# Refining a minibinder against a putative anti-sigma factor

The target was a putative anti-sigma regulatory factor, a serine/threonine protein kinase from Desulfonatronovibrionaceae.

Target sequence: MLQLILKDTVTPCRARMIARGVKAFLDTFVTSDVLFDIELVLTESCNNAALHAYQGLPGELEIKLDIVENEQVGLQVRDWGREFQCPWTLPDNNQESGRGIYIMRQVMHTFDYSRVEDSNVFSFTKKVEPEQWKECI

Its site combined an exposed strand edge with a neighboring, largely hydrophobic helix face. A 71-residue minibinder paired its second strand with that edge and laid two helices against the surrounding surface.

Starting binder: SAAMELASRIALALKNGREYEKVPLIDDDGEPAIIDKWLIFKGPPGSTPEELAEIRRRYYEAFLRRLREQQ

Predicted structure:
Amino acid sequence: MLQLILKDTVTPCRARMIARGVKAFLDTFVTSDVLFDIELVLTESCNNAALHAYQGLPGELEIKLDIVENEQVGLQVRDWGREFQCPWTLPDNNQESGRGIYIMRQVMHTFDYSRVEDSNVFSFTKKVEPEQWKECI
Amino acid sequence: SAAMELASRIALALKNGREYEKVPLIDDDGEPAIIDKWLIFKGPPGSTPEELAEIRRRYYEAFLRRLREQQ
């Protein structure tokens, strides 16, 4: 098991680069189908921080990555911006605000949002089957 | 690319054994992407410094092997 904690300043311009950088690091350990889901979730979460929480202004972002060898990859994305109104109920087909959250919930095994100490915390896990690991660590 | 450079700097931080590190880089638009921020690595609960160093070394070596295989 290894936990990586990355702290950086996020902007709309940098959100994609940060997500792609973490994905490029993970490319060492897991197959592309896992990476696709991880990149999707990281990109959406970093964009939510940049555009929603900070409204396009620079703000602090914290990413925790948990590599649990032969079991799963865990992610946590934390920002200190405005409280995110997370729709825990599924959209009733007329709401667009929940589509990013809905997609993230579909591609991850677990998804959680909480407001903690003036911060937004999004937590995700992705189970990674034995054949989806590239390296024995 | 900026994404691969960030990945390489994460791996270098694993090698150097730092619990935090500034990771400066330039994004694809030529702007500073990371300014005076840091990386932290943790192992399983109760890990000794020596155990964590071994974990970091294994991950770094795996990264290097993959990078060489992609050439």

All structures and binding effects described here were computed rather than measured. Each step made substitutions in the best binder so far, called the baseline.

## The paired strands and flanking helices

The first step changed Ile40 to Leu, Lys42 to Glu and Leu67 to Arg. Ile40 and Lys42 had formed backbone hydrogen bonds with target Ile5 and Gln3, respectively, while Leu67 had no lasting partner. If these substitutions were made, the prediction ran, binding would probably improve. The backbone bonds survived, Glu42 gave up lysine's packing against target Ile5, and Arg67 stayed free. The contacts did not explain the gain, but the variant became the baseline.

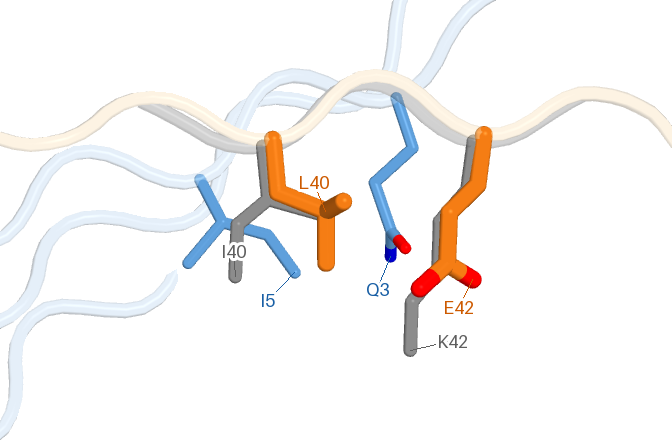
Lys42 to Glu and Ile40 to Leu beside target Gln3 and Ile5, with old side chains gray, new ones orange and target residues blue. Here and below, any dashes link polar atoms that lie close in one sampled model; the discussion ignores those that don't recur across predictions.

Next came Leu39 to Met, Glu42 to Tyr and Tyr59 to Arg. Leu39 had touched target Leu4 and Leu6, Glu42 had paired with Gln3, and Tyr59 had nestled among target Leu2, Phe29, Ile67 and Ile137. The variant was predicted to bind far worse and was dropped. It could not be placed reliably, perhaps because a charge had entered a hydrophobic pocket.

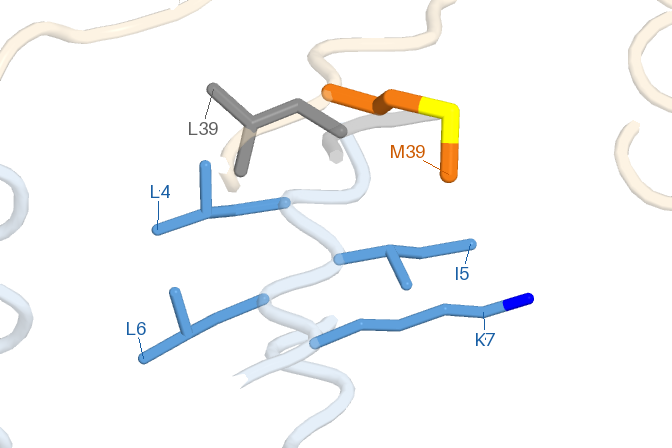
Leu39 to Met beside target Leu4, Ile5, Leu6 and Lys7.

Leu6 to Val, Arg58 to Phe and Arg65 to Asn replaced residues that, respectively, lay against target Gly21, grazed Ile137 and formed a salt bridge with Glu135. The binder bearing them was expected to stick far less well than the baseline and was discarded. No dependable complex emerged, leaving the cause open.

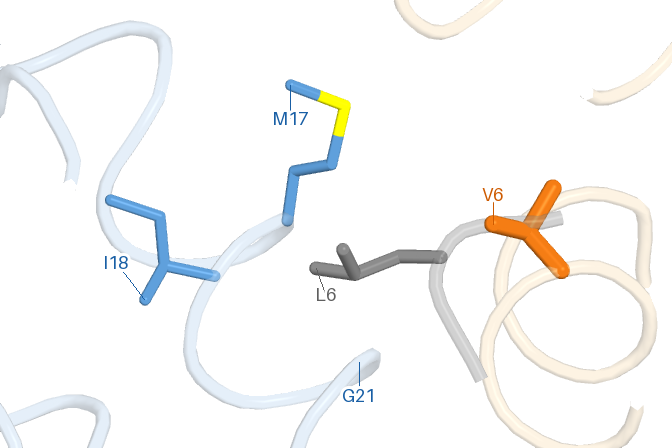
Binder Leu6 to Val beside target Met17, Ile18 and Gly21.

Ser1 to Asp altered an unengaged residue, and Phe41 to Val removed a ring resting on target Leu2 and Leu4. For this pair, predicted binding stayed about where it was, so the baseline stood. Asp1 formed a salt bridge with target Arg20, and Val41 still reached both leucines. The bridge may have offset thinner packing.

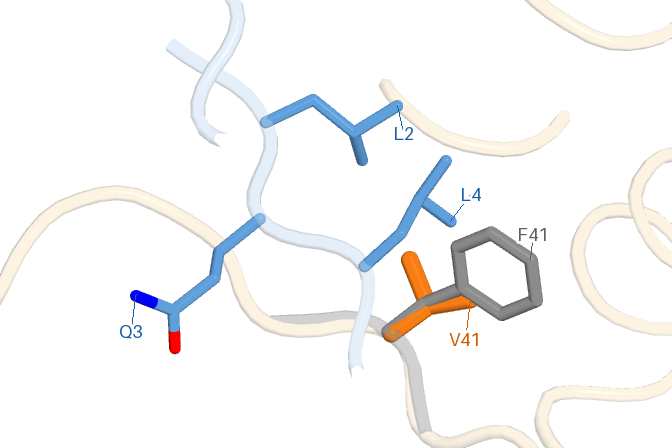
Phe41 to Val beside target Leu2, Gln3 and Leu4.

Leu14 to Pro, Leu39 to Val and Tyr59 to Ser followed. Leu14 had touched target Phe25, Leu39 the target's strand leucines, and Tyr59 its pocket. With these substitutions, binding would probably be severely compromised, and none was kept. The modelled placement was uncertain. Proline may have disrupted the first helix, and serine may have left the pocket empty.

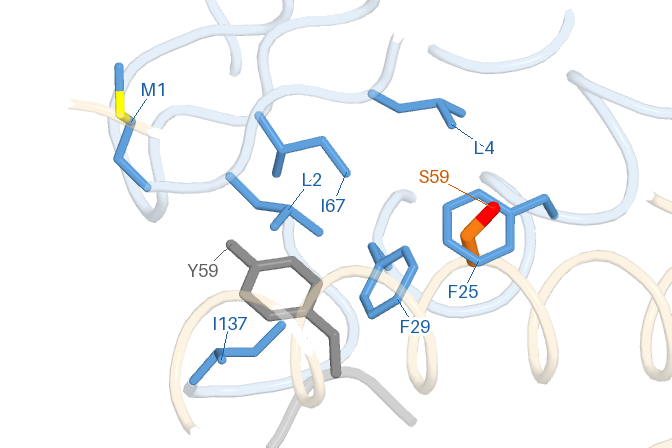
Tyr59 to Ser, overlaid on the earlier pose, near target Leu2, Phe29, Ile67 and Ile137.

## The second strand and its polar surroundings

Another step combined Met4 to Glu, Ile34 to Glu, Trp38 to Tyr and Leu39 to Ile. Met4 and Ile34 had brushed target Ala24 and Arg14, Trp38 had paired with and leaned on target Lys7, and Leu39 had met target Leu4 and Leu6. This variant was predicted to bind far better and became the baseline. Tyr38 kept tryptophan's contacts and added a hydrogen bond to target Glu62, while Ile39 retained only target Leu6. Binder Ile35 reached target Glu60, although binder Asp28 lost its bridge to Arg20. Tyrosine plausibly suited this spot by offering a ring to lysine and a hydroxyl to glutamate, but its contribution was not isolated.

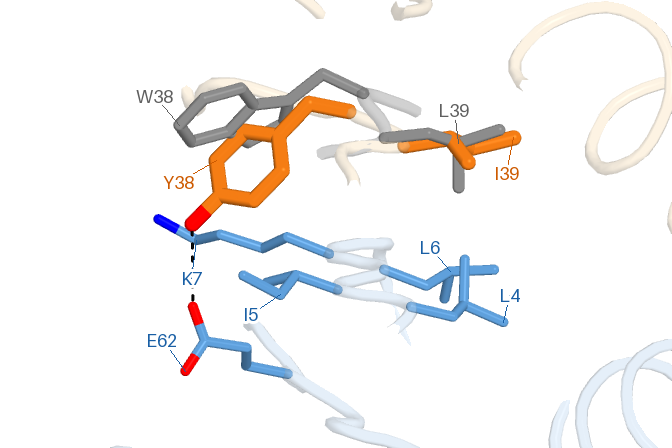
Trp38 to Tyr and Leu39 to Ile near target Leu4, Leu6, Lys7 and Glu62.

Ala7 to Gln, Ile35 to Tyr and Tyr38 to Asp came next. Ala7 had sat against target Ala24 and Phe25, Ile35 against Glu60, and Tyr38 against Lys7 and Glu62. The resulting binder stuck far worse in the prediction and was set aside. Tyr35 found target Leu6, Asp8 and Ile18, but Gln7 and Asp38 held nothing steadily, suggesting that the binder had shifted.

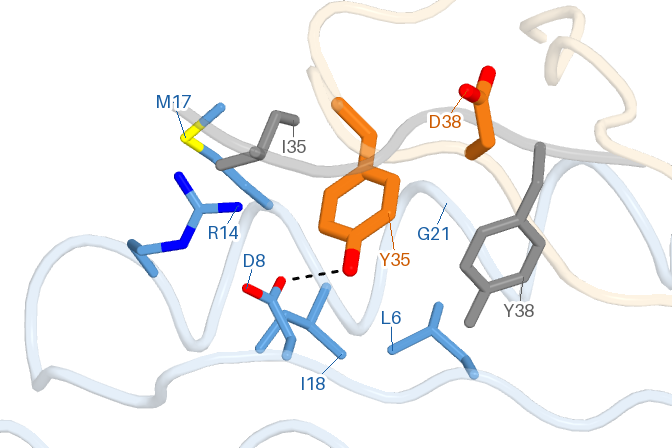
Ile35 to Tyr and Tyr38 to Asp, with the old binder overlaid on the new pose, near target Leu6, Asp8 and Ile18.

Asp36 to Ser and Glu69 to Gln neutralized binder residues that had skimmed target Lys7 and approached target Glu135, respectively. Here, computed binding got worse, and the baseline remained. The like-charge pairing disappeared, but so did binder Ile35's contact with target Glu60. Asp36 may have helped position its strand.

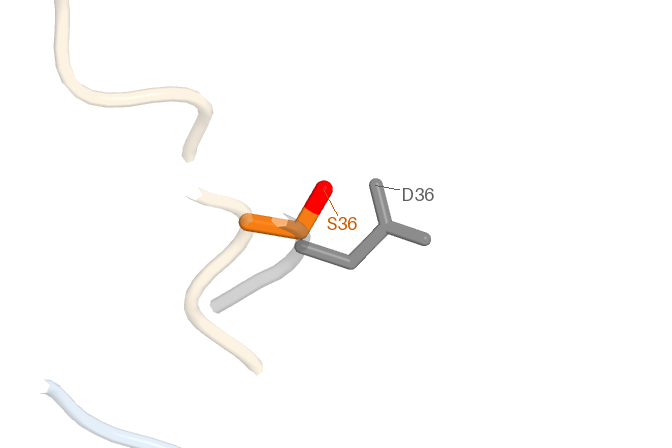
Asp36 to Ser, with no target residue near enough to draw.

## The hydrophobic face and its rim

Glu4 to Leu and Phe41 to Ile changed residues lying lightly on target Ala24 and against target Leu2 and Leu4, respectively. If both were made, binding would probably suffer, so neither was retained. Those contacts persisted, but the binder lost its hold on target Glu60 and Glu62, hinting that the ring had helped seat the strand.

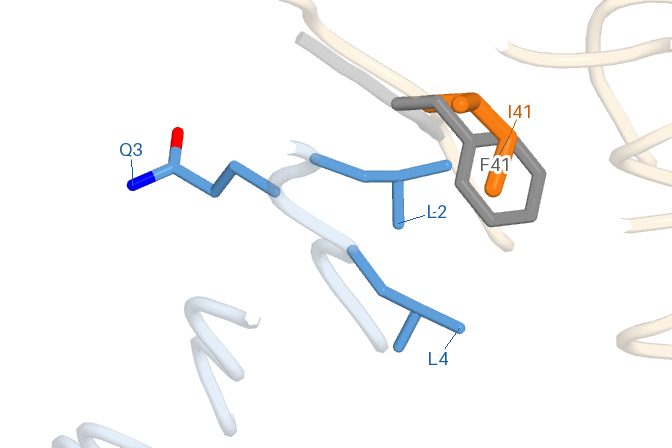
Phe41 to Ile beside target Leu2, Gln3 and Leu4.

Leu40 to Tyr accompanied Tyr59 to Arg. Leu40 had paired with target Ile5, while Tyr59 had filled its pocket and hydrogen-bonded to target Glu69. The variant was computed to bind far worse and was rejected. Tyr40 added packing against Ile5. Arg59 formed a salt bridge with target Glu69 but left Leu2, Ile67 and Ile137, so charge pairing apparently could not replace aromatic packing.

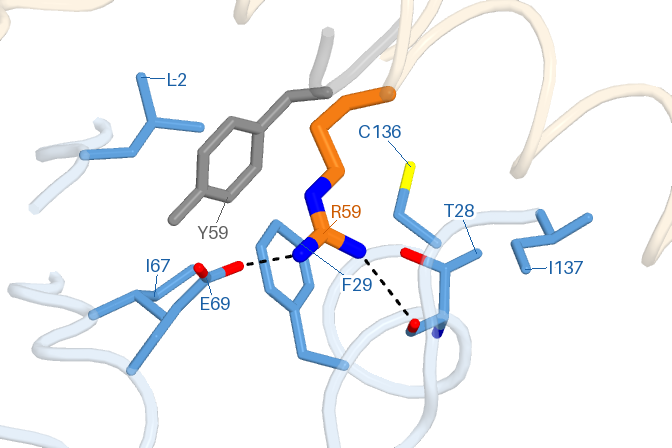
Tyr59 to Arg near target Leu2, Phe29, Ile67, Glu69, Cys136 and Ile137.

Leu6 to Phe, Leu25 to Met, Ile39 to Leu and Leu40 to Tyr were then combined. Binder Leu6 had touched target Leu6, Met17, Ile18 and Gly21; the others had met target Pro58, Leu6 and Ile5, respectively. This binder was expected to stick less well than the baseline, which stayed. Phe6 missed target Ile18, and the Glu60 and Glu62 contacts vanished, possibly because the bulkier ring fitted poorly.

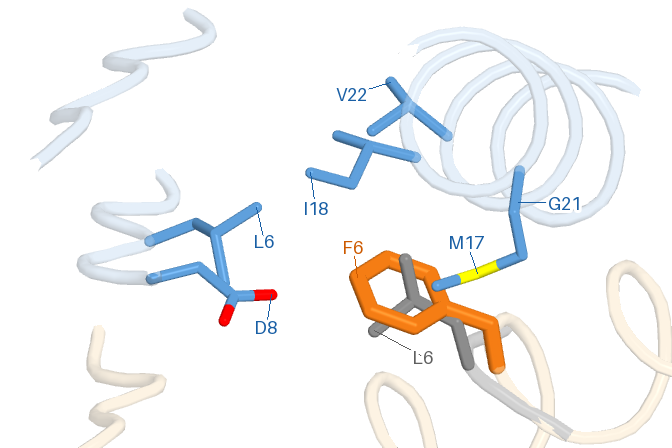
Binder Leu6 to Phe near target Leu6, Met17, Ile18 and Gly21.

Ser1 to Asp returned alongside Arg18 to Lys, both at loop positions without stable target contacts. With this pair, predicted binding got better, and both were carried forward. Asp1 again bridged to target Arg20, Lys18 remained free, and binder Arg67 hydrogen-bonded to the backbone of target Ala24. The salt bridge seemed the likeliest contributor, though it was never tested alone.

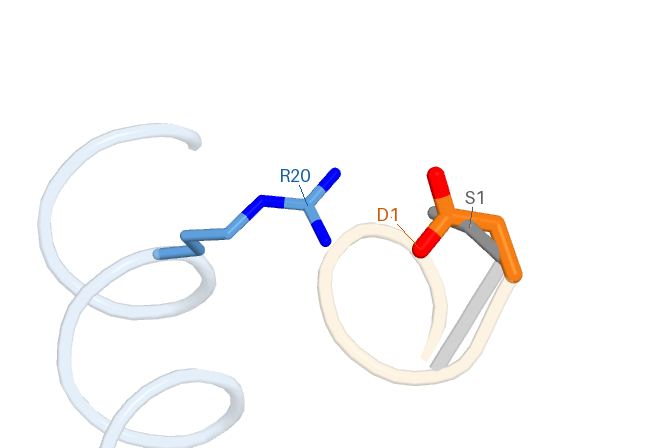
Ser1 to Asp beside target Arg20.

Ala2 to Pro, Leu14 to Ile and Phe41 to Val altered the partners of target Met17, Phe25 and the Leu2–Leu4 patch, respectively. Were these made, binding would probably weaken, so the baseline held. Ile14 additionally reached target Leu2 and Leu4, but binder Leu6 lost target Leu6, and binder Leu25 lost Pro58. Removing the Phe41 ring may again have carried a cost.

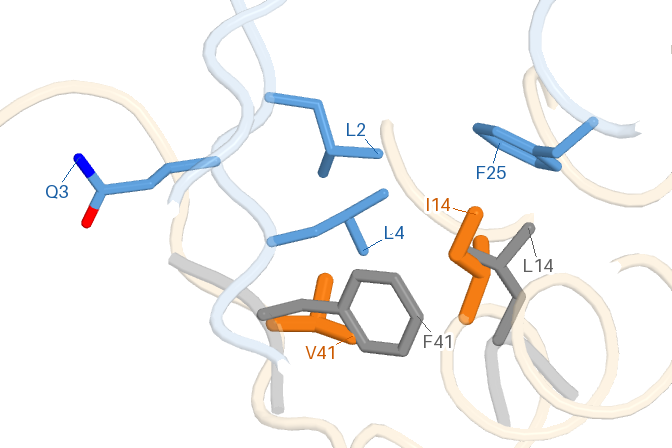
Phe41 to Val and Leu14 to Ile beside target Leu2, Gln3, Leu4 and Phe25.

Ala3 to Arg, Leu6 to Val, Phe63 to Leu and Arg65 to Pro involved both binder helices. Ala3 had touched target Arg20, Leu6 the patch around Gly21, and Phe63 target Phe25; Arg65 had no steady partner by then. The variant was predicted to bind far worse and was abandoned. No trustworthy arrangement emerged. Charge repulsion, reduced packing and a helix-breaking proline were all possible causes.

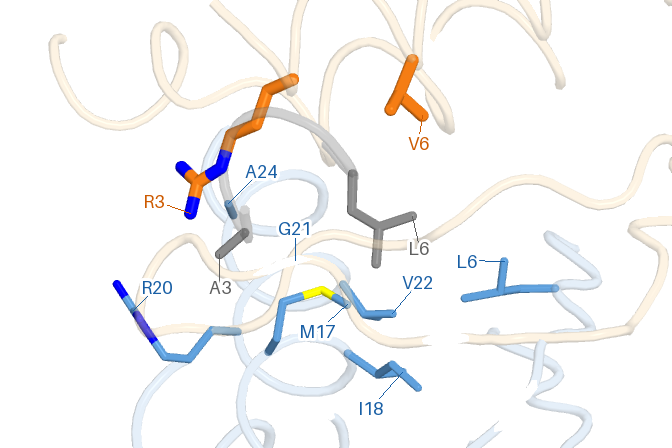
Binder Leu6 to Val and Ala3 to Arg, overlaid on the earlier pose, near target Met17, Ile18, Arg20 and Gly21.

## The binder's strands and first helix

Leu25 to Val and Phe41 to Leu shrank the residues covering target Pro58 and the Leu2–Leu4 patch. The binder bearing them was modelled as sticking far worse and was not adopted. Val25 lost Pro58, and although Leu41 kept its partners, the contacts with target Glu60 and Glu62 disappeared. The smaller side chains perhaps let the sheet settle differently.

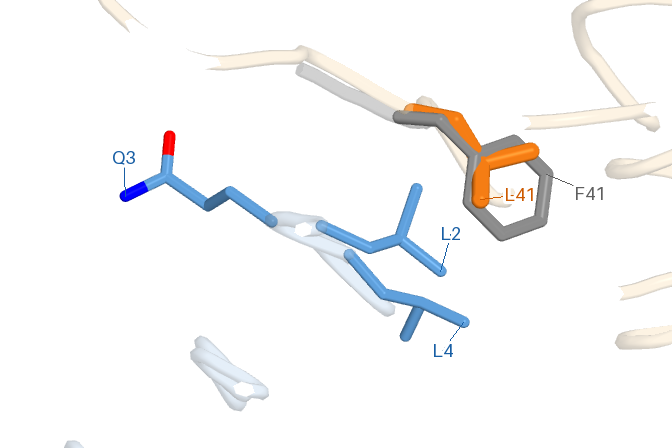
Phe41 to Leu beside target Leu2, Gln3 and Leu4.

Ala2 to Trp, Leu6 to Val, Lys37 to His and Tyr38 to Ser were tried together. Ala2 had touched target Met17, Leu6 its hydrophobic patch, Lys37 target Asp8, and Tyr38 target Lys7 and Glu62. For this combination, predicted binding got far worse, leaving the baseline unchanged. Trp2 still met Met17, but Val6 reached only Gly21, His37 lacked the salt bridge to Asp8, and Ser38 kept only backbone pairing. These losses probably added up.

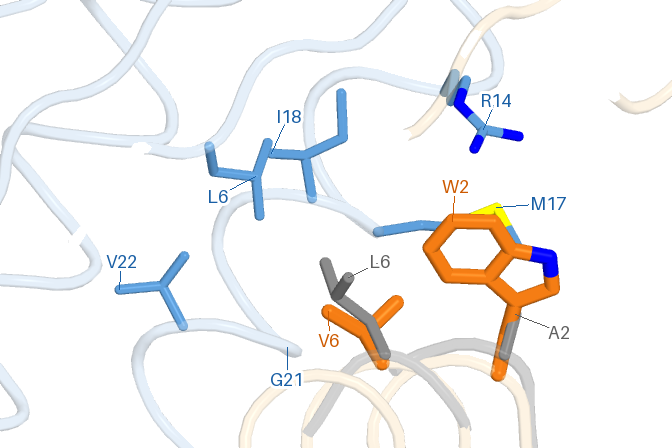
Binder Leu6 to Val and Ala2 to Trp near target Leu6, Met17, Ile18 and Gly21.

## The whole interface

The best design, predicted to bind far better than the start, carried Ser1 to Asp, Met4 to Glu, Arg18 to Lys, Ile34 to Glu, Trp38 to Tyr, Leu39 to Ile, Ile40 to Leu, Lys42 to Glu and Leu67 to Arg.

Final binder: DAAEELASRIALALKNGKEYEKVPLIDDDGEPAEIDKYILFEGPPGSTPEELAEIRRRYYEAFLRRRREQQ

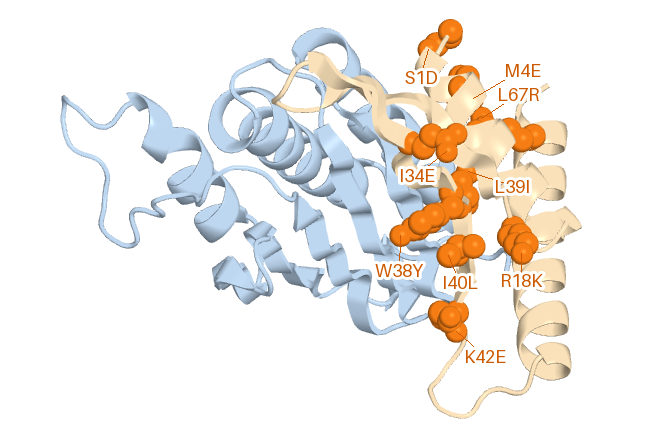
The final complex, with the target pale blue, the binder pale orange and substituted side chains as orange spheres.

The predictions favored a binder whose positions 38, 40 and 42 paired through the backbone with target Lys7, Ile5 and Gln3. Around that strand, they favored well-fitted hydrophobic side chains: leucine at 6 against the target helix, phenylalanine at 41 over target Leu2 and Leu4, and tyrosine at 59 in the pocket beside target Phe29. At the rim, they preferred complementary polar groups, with binder Asp1, Lys37 and Tyr38 meeting target Arg20, Asp8 and Glu62.

Because substitutions always came in groups, these preferences remained inferences. Within that limit, the predictions argued against valine or phenylalanine at binder position 6, against removing the rings at 38, 41 or 59, and against proline in the helices.